Mutating a helical minibinder against a ferredoxin-NADPH reductase family protein

The target was a Pseudomonadota protein, or possibly one domain of it, assigned to the flavodoxin reductase (ferredoxin-NADPH reductase) family 1 and vanillate O-demethylase oxidoreductase group. Its binding site consisted mostly of loops, which offered hydrophobic side chains, serine hydroxyls, positive charges and exposed backbone.

Target sequence: MSILNVKVADVEQVTDVVKHFTLVQENGEPLPHFSGGSHVVVSMNINGRIHRNPYSLMGSTANTDSYHISVRKQENSRGGSVFMHEQVKPGSRLQITYPVNLFAISKMGRRHILIAGGIGITPFMSQIADLNRLGYDYELHYAYRSPENAAFREKLEAMCGDRVHFYVESEGGRLDIPDLLSHQPLGTHVYICGPDPMVKALHINAKELGWPENHVHSEEFTAPPVGDEFKVQLKQSGVELVVPGDMSMLEAMEEAGIDAPFLCRGGACGRCEQQVLECDGVIMHNDHYLSDAEKASGNSIMPCVSRAKCSRLVLDF

The starting design, a 63-residue minibinder, had this sequence: NSLRKFLLDQSDKMLEDFRFDPEKNAEAIKAAEKLKEFVEKGLKSEEDEEKAMKMLQEVEGVI

Predicted structure:
Amino acid sequence: MSILNVKVADVEQVTDVVKHFTLVQENGEPLPHFSGGSHVVVSMNINGRIHRNPYSLMGSTANTDSYHISVRKQENSRGGSVFMHEQVKPGSRLQITYPVNLFAISKMGRRHILIAGGIGITPFMSQIADLNRLGYDYELHYAYRSPENAAFREKLEAMCGDRVHFYVESEGGRLDIPDLLSHQPLGTHVYICGPDPMVKALHINAKELGWPENHVHSEEFTAPPVGDEFKVQLKQSGVELVVPGDMSMLEAMEEAGIDAPFLCRGGACGRCEQQVLECDGVIMHNDHYLSDAEKASGNSIMPCVSRAKCSRLVLDF
Amino acid sequence: NSLRKFLLDQSDKMLEDFRFDPEKNAEAIKAAEKLKEFVEKGLKSEEDEEKAMKMLQEVEGVI
């Protein structure tokens, strides 16, 4: 596995709940190149257990002497974001993956509409850097709950000029997705990253308005939730393991030495998907990959973010 | 191999996108074709997988 050893060069409090981290390679070398929309997976040693969360890369793609990520603190979580906020300081060392881009700007697009909700702004920061460098036609539409949640507003105004539009819910600001989508020229591509209801609304409206599927792009990461402990049997290998309440199923498999497939670790890409042979209870689906019908079938699970409430789960692995 | 499948799918998507303007994207196309050719031969070791990921980052560097 390709791992980068990084050091935290700087930490900035952006809002009450968002911190921005500047990462440099420990060996002093420039970090690998990436394009706008890329993410890395950060490994965190929390009381002897390794938690792995995806974070979008922000900032310049032209200068990779540093990487930039932002983390929203979530108190009702297994603790990765709390660890990043409370334990990680300038000089802290972390391991991250090489960047992967699952949310790329299409070179085919004549015009690019970027729609961000809340912390979902972060992948757009690097995408806008690319769009500006390349001279592409774009608009950014950024929705957030209240003025105190306005992460990066001043920076976005400087980067985008009159191409950025803000929608502050507490002040009555509301993005009209059907209207925005109805008034775009042919060849427009739309990109959304934000809360699940917002992303679902975009996909529904784009389909109703006849947008080609390959012109509509979305990304959604979810941190693995805490839950009840459960047992997993891997039928092909004959291995049985216990998934603790504070670890994902994927992380528990890895701790047991199982070479399970993964990529994003955030429920977005589908690479970790496993076939369910038996479940004596309920599958708690937390991914953004399986359809509602696929989730209802109980035949598949995404181990990176999903759990079971059962005494035993059997996977075809 | 699931990494092999992923990298083949990604290289195909990138090439389709880049070939929309083959003159402008010539360097990116060359890099993505090299990645695809390498991955098609198979990823037989951890070293092969690391090399393939570095080749992916080379594609990213010439976009």

All structures and outcomes here were computed by structure prediction rather than measured, and real binding may differ. Each variant was made from the template, meaning the best design up to that point.

When E16I and N25D were applied, predicted binding weakened greatly. Binder position 16, in helix 1, had no stable contact before or after, while D25 in helix 2 added a salt bridge to the existing packing against target K107. These contacts did not explain the loss, and the starting design remained the template.

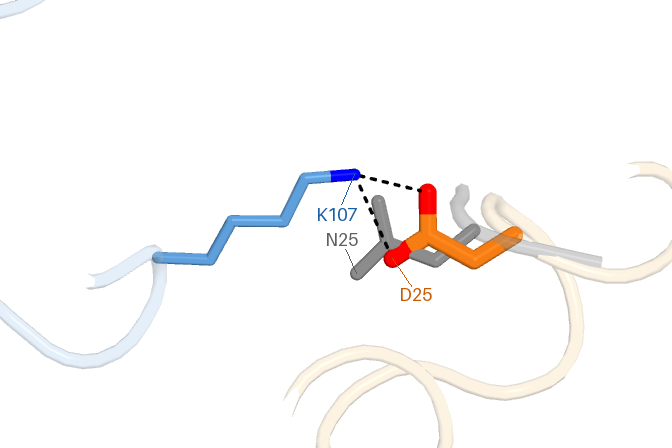
Binder mutation N25D beside target K107, with the old side chain gray, the new one orange and target residues blue. Here and below, any dashes link polar atoms that lie close in one sampled model; the text goes by what most predictions agree on, which may be fewer bonds.

Carrying M14R and F20V, both in helix 1, the binder was predicted to bind better than the template. R14 hydrogen-bonded to target S35, whereas methionine had had no steady partner, and V20 lay against target K107 as well as M108. Either mutation could have been responsible, and both were carried forward.

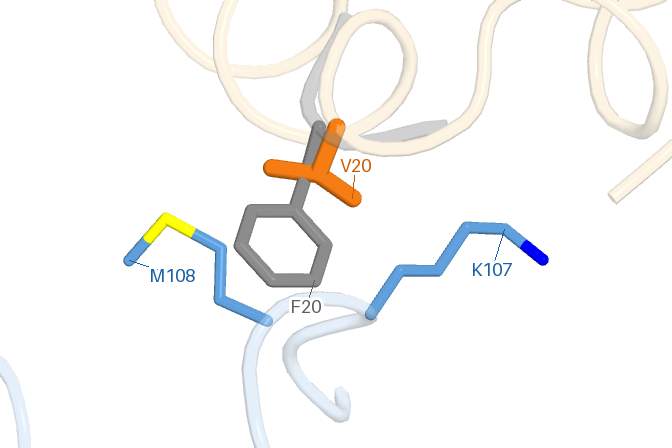
Binder mutation F20V with target K107 and M108.

The variant with K24Y and E60L was modelled as a far weaker binder than the template, with no reliable placement on the target. Binder K24 had only grazed target Y136, but E60 in helix 3 had rested on target F34 and hydrogen-bonded to S35. Leucine cannot form that bond, making it the likelier cause. The pair was discarded.

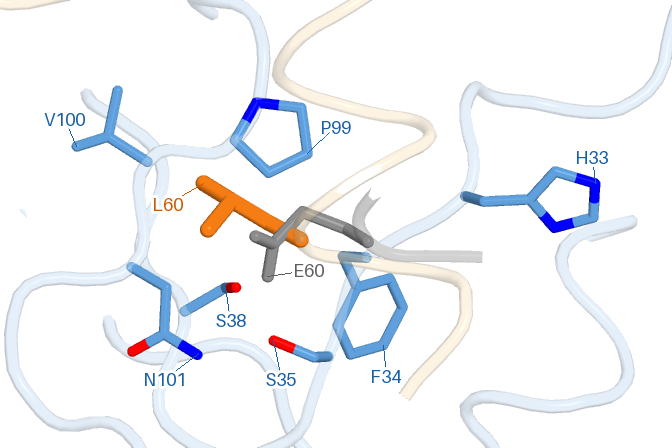
Binder mutation E60L laid onto the template's pose, near target F34, S35 and N101.

With L3Q and F18R in helix 1, the modelled complex seemed about as tightly bound. Q3 lost leucine's contact with target M1, and R18 still lay against target K107 but brought a like charge close. New packing of binder I63 against target D130, R133 and L134 may have offset these changes and the hydrogen bonds lost elsewhere. The template was unchanged.

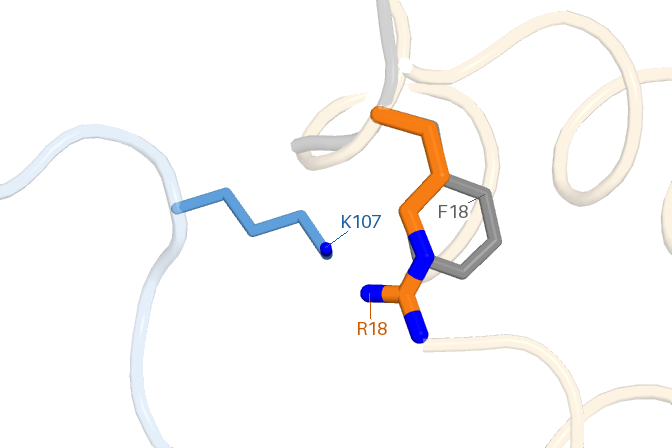
Binder mutation F18R with target K107.

When N25D was applied alone, binding was expected to weaken. Aspartate traded packing against target K107 for a salt bridge, and binder V20 also lost touch with that lysine. An exposed ion pair may not repay the cost of shedding water, and asparagine was retained.

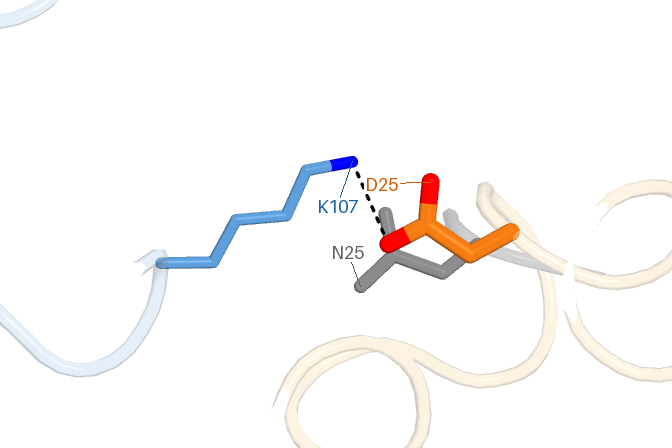
Binder mutation N25D with target K107.

Carrying R14K and Q57F, the binder was predicted to bind far worse than the template, and its position on the target became uncertain. Binder R14 had bonded to target S35, while Q57 in helix 3 had fitted against target P32 and P99 and bonded to the P99 backbone. A rigid ring may have been too bulky there, although R14K could have contributed. Neither was kept.

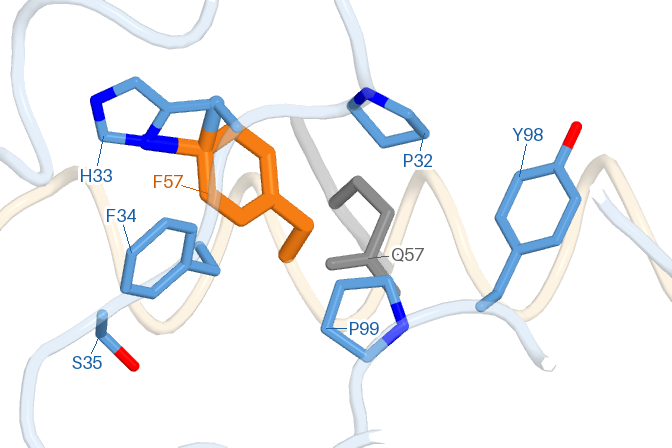
Binder mutation Q57F near target P32, Y98 and P99.

The F6D variant was computed to be a weaker binder than the template. In helix 1, F6 had nestled against target V100, L102 and L263. Aspartate gave up this hydrophobic patch for a salt bridge with target R271, and binder Q10 lost its bond to the target N101 backbone. Covering the patch appeared to matter more than pairing charges, and F6 stayed.

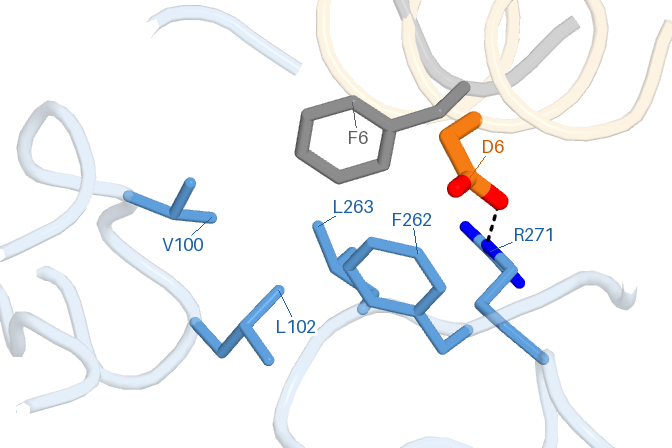
Binder mutation F6D near target V100, L102, L263 and R271.

With L56N in helix 3, the modelled complex seemed more tightly bound. Both side chains only brushed target P99. Elsewhere, binder E60 regained a hydrogen bond to the target S35 backbone, while binder R14 and I63 lost their bonds to target S35 and R133. The benefit may have been indirect, since the contacts gave no clear reason for it. L56N entered the template.

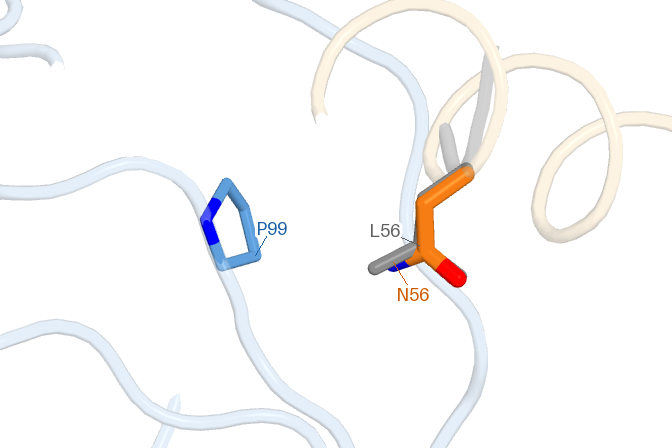
Binder mutation L56N with target P99.

When E60V and G61L were applied to helix 3, predicted binding fell sharply, and no dependable bound arrangement emerged. Valine could not reproduce glutamate's hydrogen bonds to target S35, and leucine added bulk where glycine had just reached target H33. Either might have unseated the helix, and both were dropped.

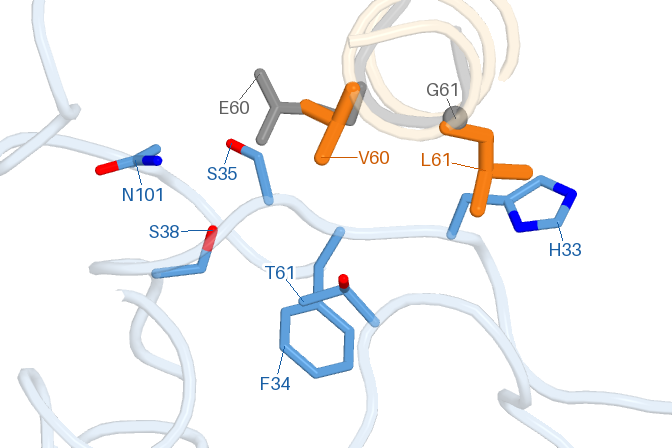
Binder mutations E60V and G61L laid onto the template's pose, near target H33, F34 and S35.

Carrying F6W and V20W, the binder was expected to bind worse than the template. W6 still met target V100, L263 and R271 but no longer L102, while W20, like valine, touched target M108. The larger rings perhaps fitted less well, though their effects were not separated. The template stood.

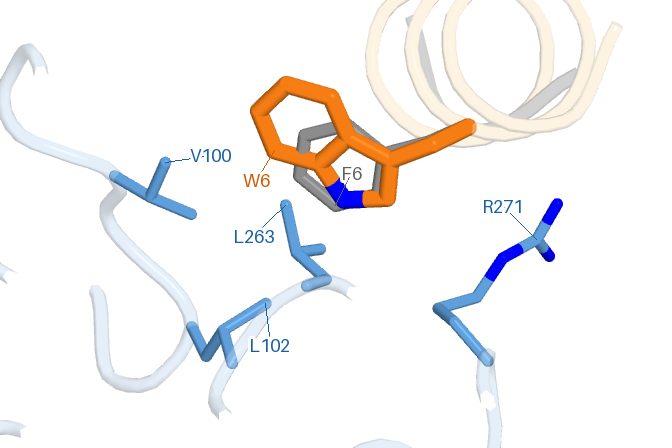
Binder mutation F6W with target V100, L102, L263 and R271.

The variant with N25A and Q57H was predicted to be a much weaker binder and could not be placed with confidence. Alanine shortened a side chain that had leaned on target K107, and histidine put a ring where glutamine had met target P32, Y98 and P99. Either could have done the damage, and neither was adopted.

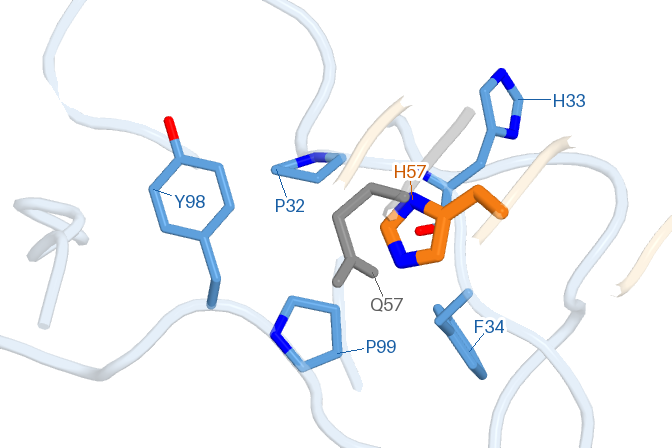
Binder mutation Q57H near target P32, Y98 and P99.

With Q57W and I63S, the modelled complex seemed far more loosely bound. W57 stayed against target P32 and Y98 but lost both packing and hydrogen bonding with P99. At the binder's C-terminus, S63 kept only some of isoleucine's glancing contacts. Bulk at position 57 was again a plausible cause, and the pair was set aside.

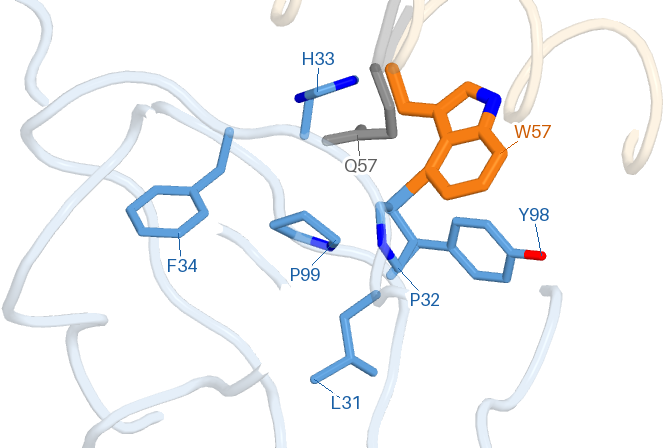
Binder mutation Q57W near target P32, Y98 and P99.

When E16I and Q57A were applied, predicted binding strengthened. I16 gave up glutamate's contact with target M108, A57 touched only target P32, and binder E50 gained a backbone hydrogen bond with target S2. The bond to target P99 thus appeared dispensable, and a small side chain may have let helix 3 settle more comfortably. Neither mutation could be credited alone, and both joined the template.

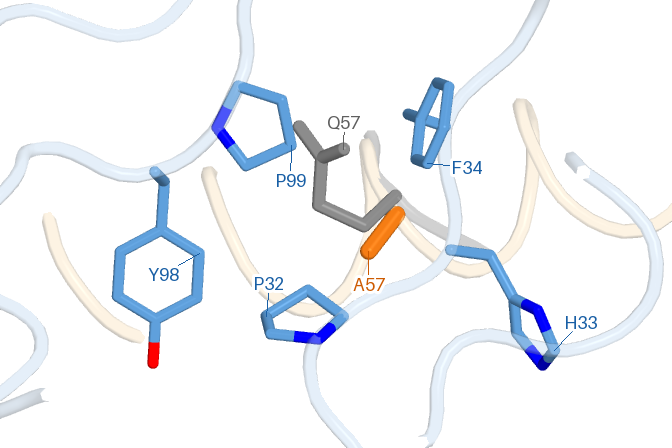
Binder mutation Q57A near target P32, Y98 and P99.

Carrying D17S and V20M in helix 1, the binder was computed to bind worse than the template. D17 had hydrogen-bonded to target S106 and the K107 backbone, whereas serine scarcely reached that loop. M20 also lost valine's packing against target K107 and M108. A looser hold on the loop was the probable cause, and both mutations were rejected.

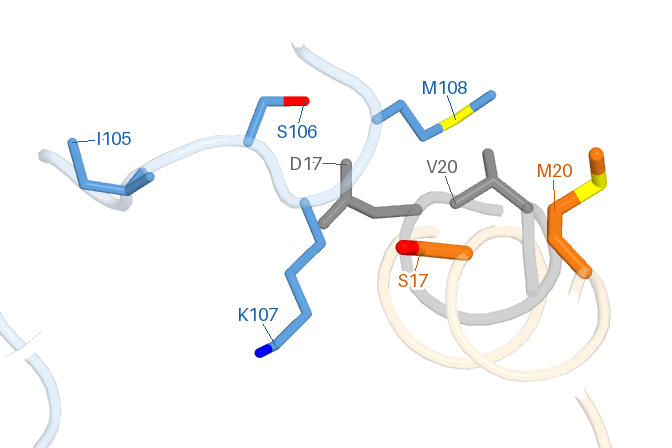
Binder mutations D17S and V20M with target I105, S106, K107 and M108.

The variant with D9H and E60G was modelled as a far weaker binder than the template. In helix 1, H9 lost a salt bridge to target R271, while in helix 3, G60 lost the packing against target F34 and the hydrogen bonds to S35. Both acidic side chains may have mattered, and both were retained.

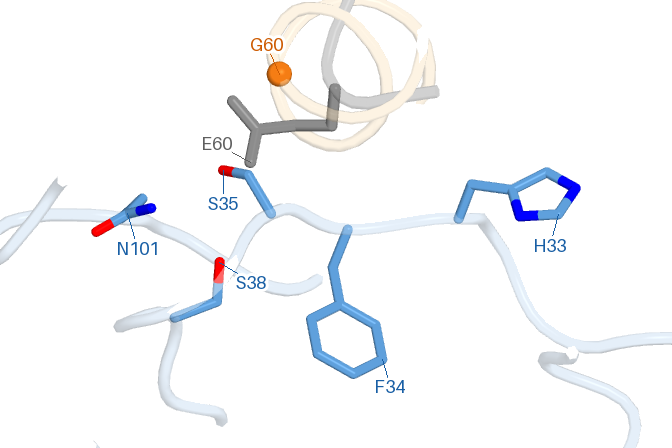
Binder mutation E60G near target F34, S35 and N101.

With K13R and K54E, the modelled complex seemed about as tightly bound as before. Binder position 13, in helix 1, had no lasting contact with either side chain. Position 54, in helix 3, lay against target Y98 with either charge, suggesting that the contact relied on the side chain's carbon stem. The template was left as it was.

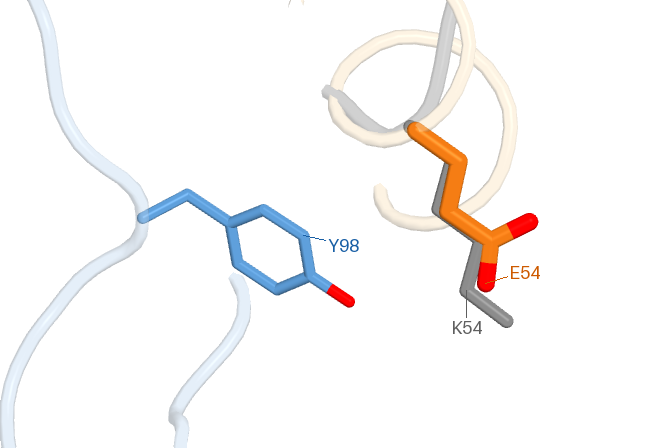
Binder mutation K54E with target Y98.

The best design therefore carried M14R, E16I, F20V, L56N and Q57A. It was predicted to bind far better than the starting design, through a confidently modelled interface.

Final sequence: NSLRKFLLDQSDKRLIDFRVDPEKNAEAIKAAEKLKEFVEKGLKSEEDEEKAMKMNAEVEGVI

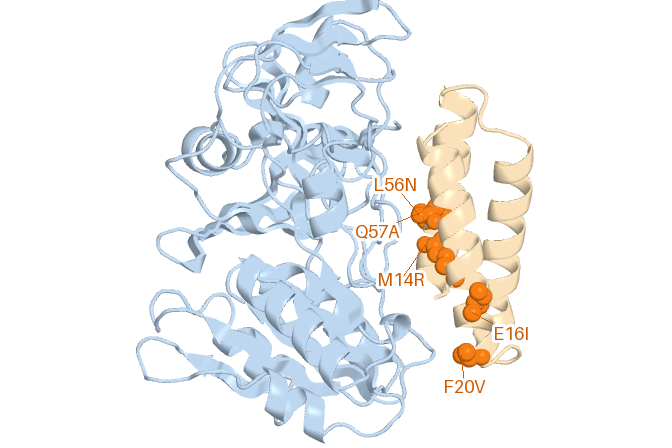
The whole final complex, with the target pale blue, the binder pale orange and side chains that differ from the start as orange spheres.

In binder helix 1, the predictions favored phenylalanine at position 6 over target V100, L102 and L263, aspartate at 17 for hydrogen bonds to target S106 and K107, and a compact valine at 20 beside target M108. Binder D9 and Q10 added polar links to target R271 and N101. In helix 2, neutral asparagine was preferred at 25. In helix 3, the predictions favored asparagine at 56, a small residue at 57, and glutamate at 60 against target F34 and S35.

Every variant that replaced binder E60 or put a ring at 57 was predicted to bind far worse, although each carried a second mutation. The predictions also argued against aspartate at binder positions 6 and 25, where a new salt bridge came at the expense of packing.